User: Which surface of the target, a Rieske domain-containing protein from Actinomycetes, does this 64-residue minibinder cover?

Target: MTTLTLSPVEEAPTTSRAVVRPGMLPTPGTRQWIVACPVSRLVPGRGVAVLLPGSAQAALFLLPNGMIYAVGNLDPYAGAAVISRGLTGDRAGDPTVASPLLKQVFSLRTGVALDDPEVALPTYAVRVQHGTVRLGLPR

Starting binder: GKYALPVEFPPGGMSIEEQKELYKKYAKIYEKYQKQLDEAADKDDVEELERLIEKANKEMRELQ

Predicted structure:
Amino acid sequence: MTTLTLSPVEEAPTTSRAVVRPGMLPTPGTRQWIVACPVSRLVPGRGVAVLLPGSAQAALFLLPNGMIYAVGNLDPYAGAAVISRGLTGDRAGDPTVASPLLKQVFSLRTGVALDDPEVALPTYAVRVQHGTVRLGLPR
Amino acid sequence: GKYALPVEFPPGGMSIEEQKELYKKYAKIYEKYQKQLDEAADKDDVEELERLIEKANKEMRELQ
Repeated sequence: MTTLTLSPVEEAPTTSRAVVRPGMLPTPGTRQWIVACPVSRLVPGRGVAVLLPGSAQAALFLLPNGMIYAVGNLDPYAGAAVISRGLTGDRAGDPTVASPLLKQVFSLRTGVALDDPEVALPTYAVRVQHGTVRLGLPR
Repeated sequence: GKYALPVEFPPGGMSIEEQKELYKKYAKIYEKYQKQLDEAADKDDVEELERLIEKANKEMRELQ
């Protein structure tokens, strides 16, 4: 039996502690969390680029349904840090972003390029605390 | 640092090498504000974070 038809649909509150991906739960106390920006900098449907320690970059997205996602800002096809400028969308309930340069579409949930499953953006755990968006860095 | 810095998006039409040079300049702006950003983040001082981000973004816009 597939449980997708019997499980609650992927819903996450706008400001609660996030489940980063369906079927995955954050491991409490094992991530390094950094403050990314105030929540007030997020505008629904518009990406925010964030410079991380070590010169990496994330793209943060607040979607109209209140969900916040964080993926890498580097478009691996173009070699340019432009994902935060991408157009957000939805494919069969999976939130997406399309690169502004080459139009490749990535899942915001998994980072995977929808038309090329061997290519993916990194993803970051997200939570909101005390009016700020925080990113969980991999260890 | 404890704080990641929201940055102005680089303009389209730049070569990859030009974009890399711009991001190096952004990293210097990040270093300039890093202590103040970390202190404001430690206090959960959202108003101070907003002020510092706007100052940093103004400097970044001047580089474009």

Reply: It covers exposed strands and the loops and short helices around them. The binder's N-terminal loop hydrogen-bonds to the strands, backbone to backbone, while its two helices add side-chain contacts. All structures and binding outcomes here are computed, not measured.

User: The first trial pairs Y3V in that loop with L37F in helix 1. What happens?

Reply: The pair is predicted to bind more tightly and becomes the running best. Valine rests against target Val35, as tyrosine did, while neither side chain at binder position 37 holds a target contact. Binder Pro6 gains target Val50, and binder Ala41 leaves Val35. Neither mutation can be credited alone.

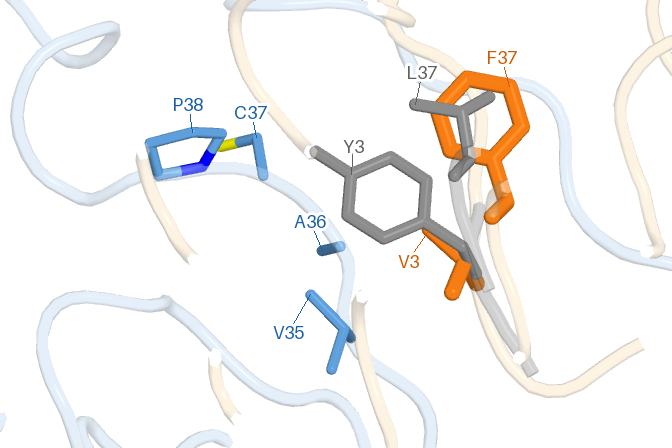
Y3V and L37F near target Val35 and Pro38, with old side chains gray, new ones orange and target residues blue. Throughout, dashed lines are the polar contacts of just the one model drawn; the text follows the consensus of the predictions, so the two can differ.

User: What about Q19Y, in helix 1?

Reply: It scores far below the running best. The glutamine has no lasting target contact, and the tyrosine variant cannot be placed reliably, so the cause is unclear.

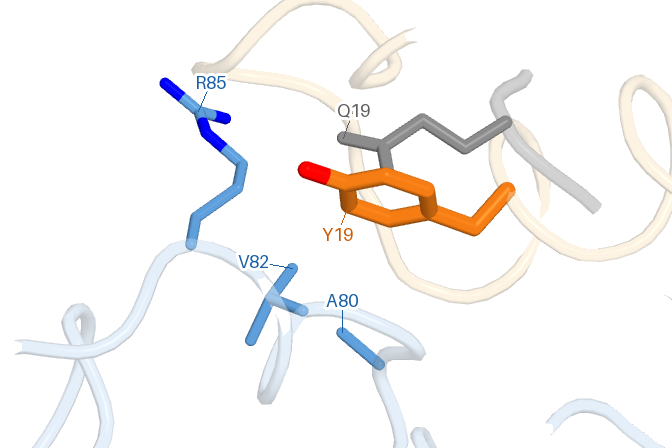
Q19Y with target Ala80, Val82 and Arg85.

User: And K20I, next door?

Reply: Binding is predicted to be weaker. Lysine grazes target Gly79, whereas isoleucine finds no stable partner. Binder Phe9 also loses target Val82, which may outweigh a new hydrogen bond from the backbone of binder Pro10 to target Arg85.

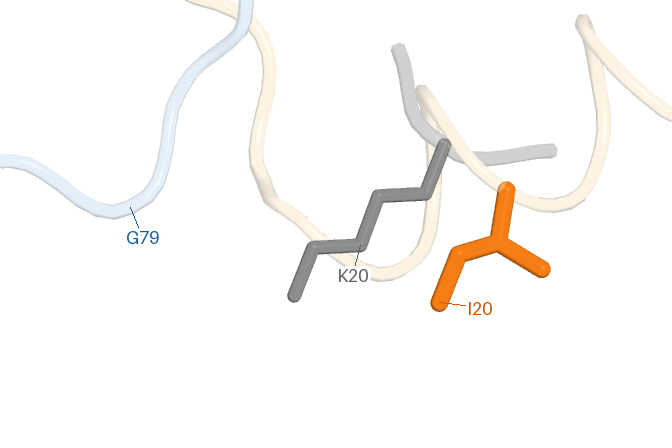
K20I beside target Gly79.

User: How does E50H fare in helix 2?

Reply: It is predicted to be very damaging. Glutamate lies against target Pro38 and hydrogen-bonds to target Ser40; with histidine, no dependable binding mode emerges. An acid plausibly suits this spot beside the target's positive Arg41.

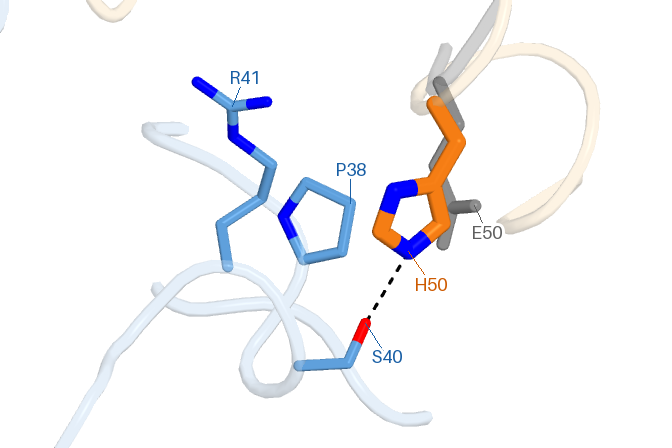
E50H with target Pro38, Ser40 and Arg41.

User: What does Y23S do in helix 1?

Reply: It scores below the running best. Tyrosine packs against target Gln57 and Ala81, while serine only hydrogen-bonds to Gln57. That bond apparently cannot replace the ring's broad surface.

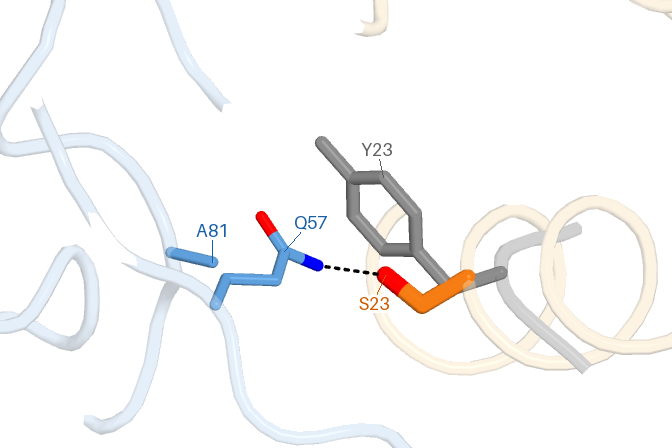
Y23S with target Gln57 and Ala81.

User: And P6W, in the N-terminal loop?

Reply: This variant is predicted to bind far more weakly. Proline nestles among target Cys37, Arg41 and Val50, and tryptophan leaves the binder's placement uncertain. It may be too bulky, or the loop may need proline's rigidity.

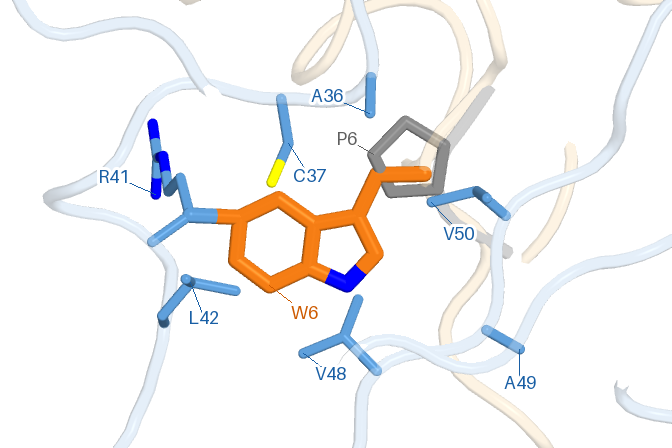
P6W among target Cys37, Arg41 and Val50.

User: What comes of N57Q, in helix 2?

Reply: It is predicted to be advantageous and is carried forward. Asparagine only brushes target Arg41, but glutamine hydrogen-bonds to it, probably because the extra methylene brings the amide within reach. Binder Pro6 meanwhile loses its contact with that arginine.

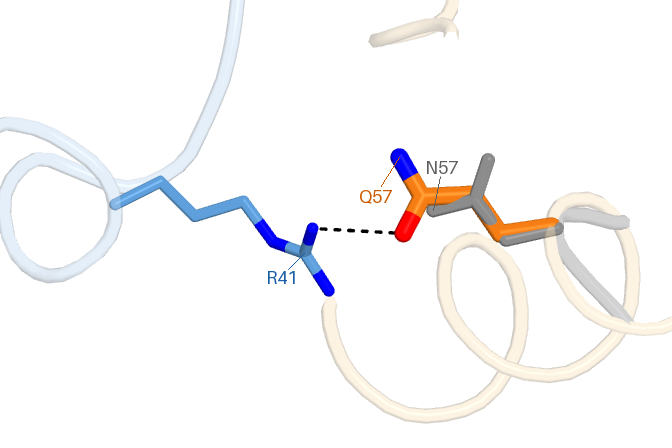
N57Q beside target Arg41.

User: How about A4Y in the loop with Y30I in helix 1?

Reply: Together they score far below the running best. Binder Ala4 makes a backbone hydrogen bond to target Val35 and tucks against target Ala36, Val50 and Leu52, while binder Tyr30 meets target Pro53. The variant has no trustworthy placement. Crowding at position 4 is plausible, but the mutations are not separated.

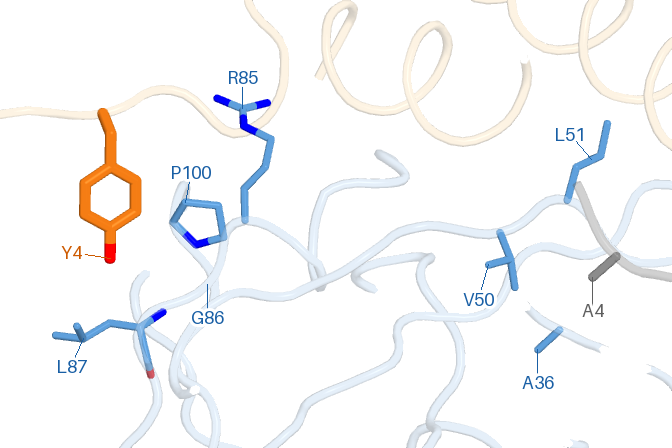
A4Y laid onto the earlier design's pose, with target Ala36, Val50 and Leu51.

User: What if the loop's new valine changes, as V3W?

Reply: Much weaker binding is predicted. Valine sits firmly on target Val35, whereas tryptophan only skims target Ile34, Val35 and Pro53. Tyrosine also packs here in the starting design, so the trouble may be the indole's particular size and shape.

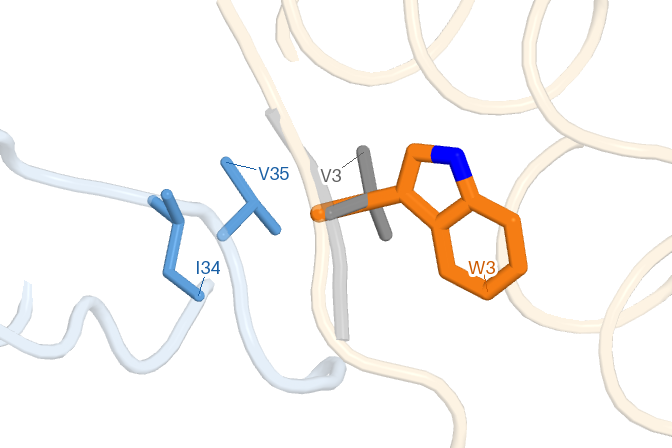
V3W with target Ile34 and Val35.

User: And Y26M, in helix 1?

Reply: That trial scores below the running best. Both side chains make only glancing contact with target Leu51, and binder Pro6 gains packing with target Cys37, so the contacts do not explain the drop.

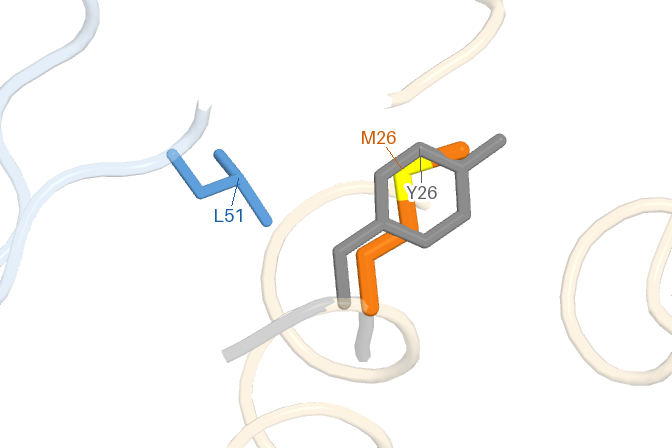
Y26M beside target Leu51.

User: What about A4L in the loop with I53F in helix 2?

Reply: The combination is predicted to be very damaging. Binder Leu4 keeps the backbone bond, loses target Leu52 and reaches target Ile34, Leu135 and Leu137. Binder Phe53 adds target Cys37 to isoleucine's partners, Pro38 and Arg41. Despite further gains elsewhere, binder Pro6, Tyr23 and Val46 lose target Val50, Gln57 and Pro38 respectively, suggesting that the added bulk shifts the binder.

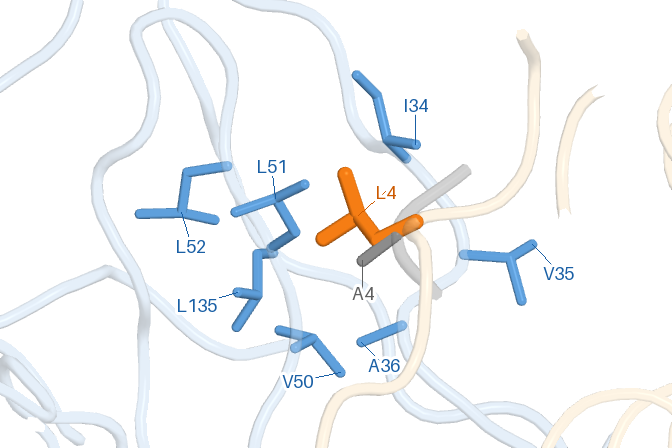
A4L among target Ile34, Ala36, Val50 and Leu135.

User: How does the charge reversal E50K turn out?

Reply: It is predicted to bind more weakly. In the running best, glutamate contacts target Pro38 and Ser40 and forms a salt bridge with target Arg41. Lysine keeps none of this, and binder Val3, Asp44 and Val46 lose packing too. Together with E50H, this suggests that the carboxylate matters.

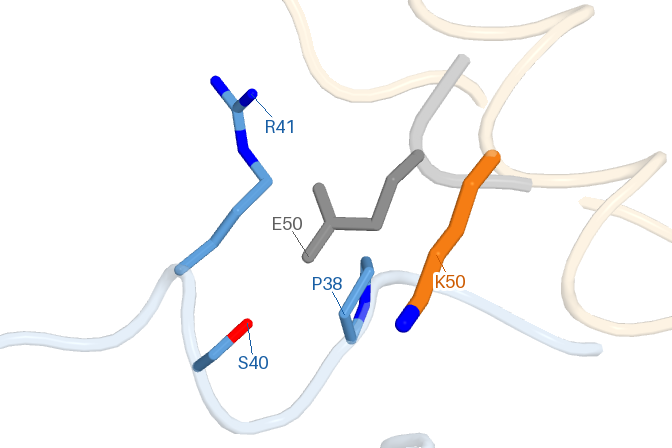
E50K with target Pro38, Ser40 and Arg41.

User: And I53Y on its own?

Reply: It falls below the running best. Tyrosine retains target Pro38 but trades target Arg41 for Cys37. Isoleucine may fit better along the arginine's aliphatic stem.

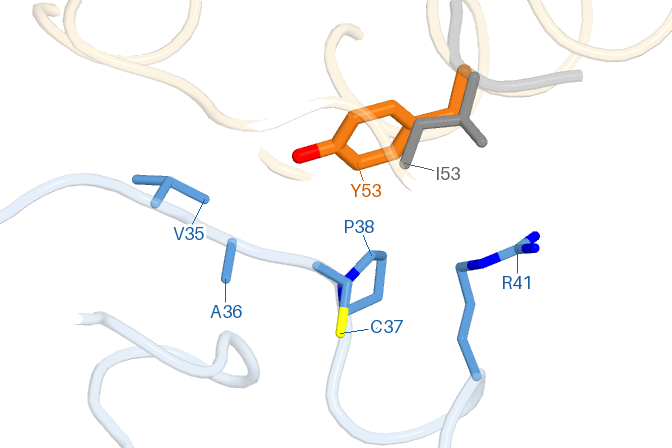
I53Y with target Cys37, Pro38 and Arg41.

User: What does Y23R do?

Reply: The mutation is predicted to be damaging. Here tyrosine hydrogen-bonds to target Gln57 and lies against both it and target Ala81; arginine merely grazes target Ser55 and Gln57. As with serine, lost ring packing is the likely cost.

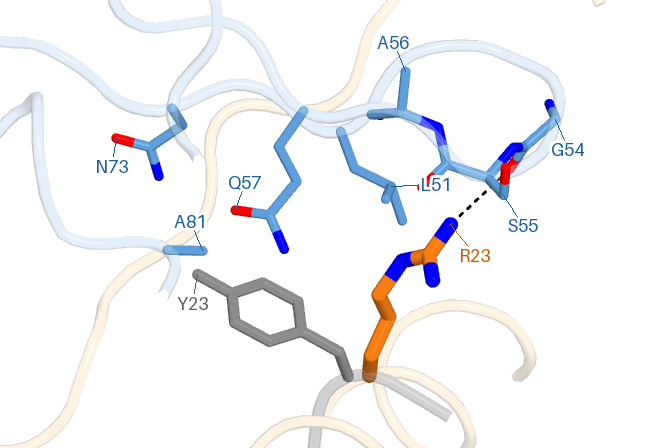
Y23R with target Ser55, Gln57 and Ala81.

User: And Y30H, in helix 1?

Reply: It is predicted to bind much more tightly and becomes the running best. Histidine keeps tyrosine's contact with target Pro53 and adds target Leu51, while binder Val46 gains target Gly131. The smaller ring may let the helix settle closer to the strand.

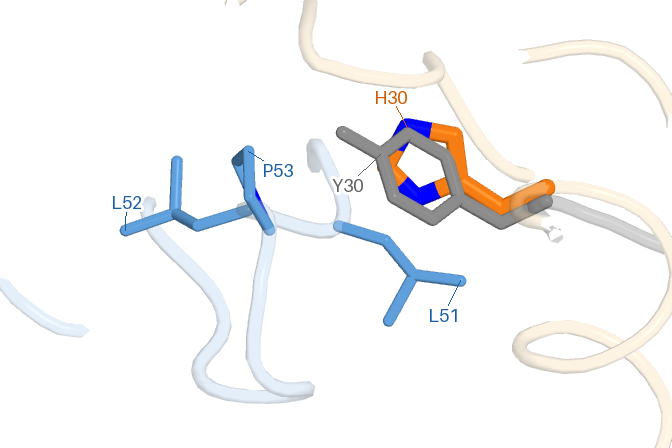
Y30H with target Leu51, Leu52 and Pro53.

User: What about V46P, early in helix 2?

Reply: Predicted binding weakens. Valine packs against target Pro38 and Gly131, which proline hardly reaches. Binder Glu50 also loses target Pro38 and Ser40, and binder Phe9 loses target Arg85, so proline may alter how the helix sits.

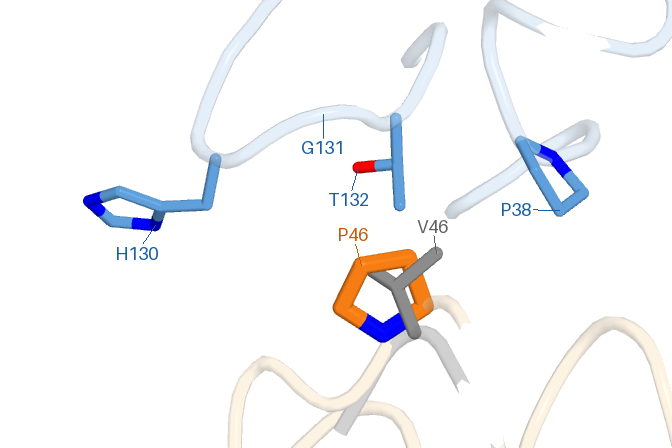
V46P with target Pro38, His130 and Gly131.

User: How does L5V fare in the N-terminal loop?

Reply: It scores far below the running best. Valine preserves the backbone bond to target Leu51 and adds packing there, and binder Glu54 gains a salt bridge to target Arg41. These contacts leave the result unexplained.

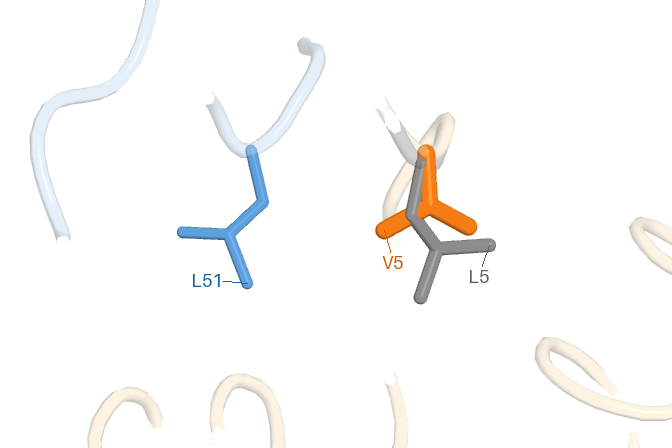
L5V beside target Leu51.

User: And K2F near the N-terminus, with D44Q between the helices?

Reply: The pair is predicted to be tolerated, scoring about the same, and is not kept. Binder Phe2 exchanges lysine's backbone bond to target Val35 for packing against target Ile34, Leu52 and Pro53. Binder Gln44 stays against target His130 and hydrogen-bonds to it, but lacks aspartate's salt bridge to target Arg134. Gains and losses may cancel.

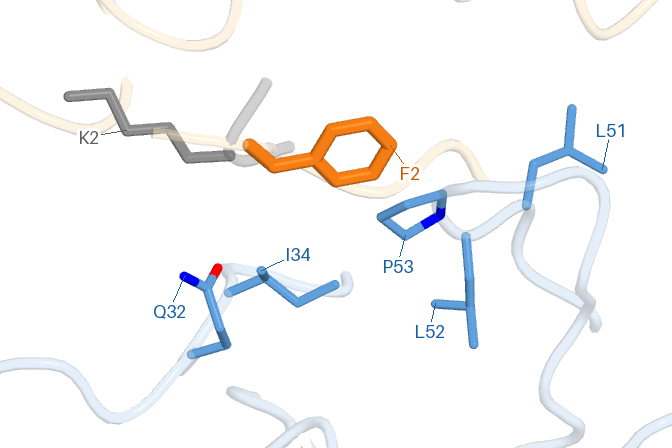
K2F with target Ile34, Leu52 and Pro53.

User: What about V7W in the loop with I53W in helix 2?

Reply: This design is predicted to bind far more weakly. Binder Trp7 keeps the backbone bond to target Ala49 but swaps target Leu51 for Val50 and Gln57. Binder Trp53 adds target Cys37, Val48 and Val50. However, binder Tyr23 and Val46 lose packing and binder Glu50 loses its salt bridge, so the large rings may displace more useful contacts.

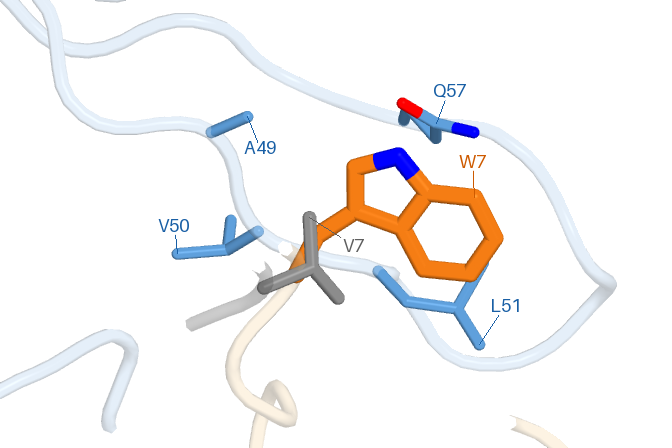
V7W with target Ala49, Val50, Leu51 and Gln57.

User: Which design is best overall?

Reply: The one carrying Y3V, L37F, N57Q and Y30H. It scores far above the start, and its interface is predicted with confidence.

Final binder: GKVALPVEFPPGGMSIEEQKELYKKYAKIHEKYQKQFDEAADKDDVEELERLIEKAQKEMRELQ

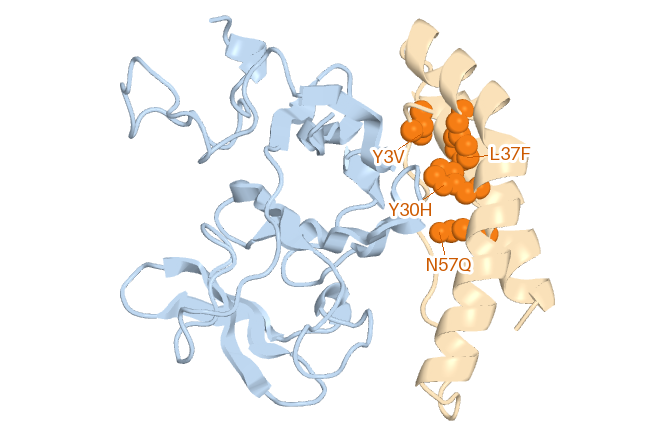
The final complex, with the target pale blue, the binder pale orange and side chains that differ from the start as orange spheres.

User: What does this target want from a binder?

Reply: The predictions favor an extended loop whose backbone, at binder positions 2, 4, 5 and 7, pairs with target Val35, Leu51 and Ala49. Its preferred side chains are nonpolar and modest in size: Val3, Ala4, Leu5, Pro6 and Val7.

In binder helix 1, they favor tyrosine at 23 against target Gln57 and histidine at 30 against target Leu51 and Pro53, the clearest single gain. In helix 2, branched aliphatic residues at 46 and 53 cover target Pro38, an acid at 50 engages target Ser40 and Arg41, and glutamine at 57 reaches the same arginine.

They disfavor replacing that acid, removing the ring at 23, shortening Leu5 or putting proline at 46. Tryptophan at 3 or 6 and tyrosine at 53 also score lower, as do larger residues at 4 and 7, though those appear only in paired mutations. On this surface, added bulk can create new contacts while costing established ones.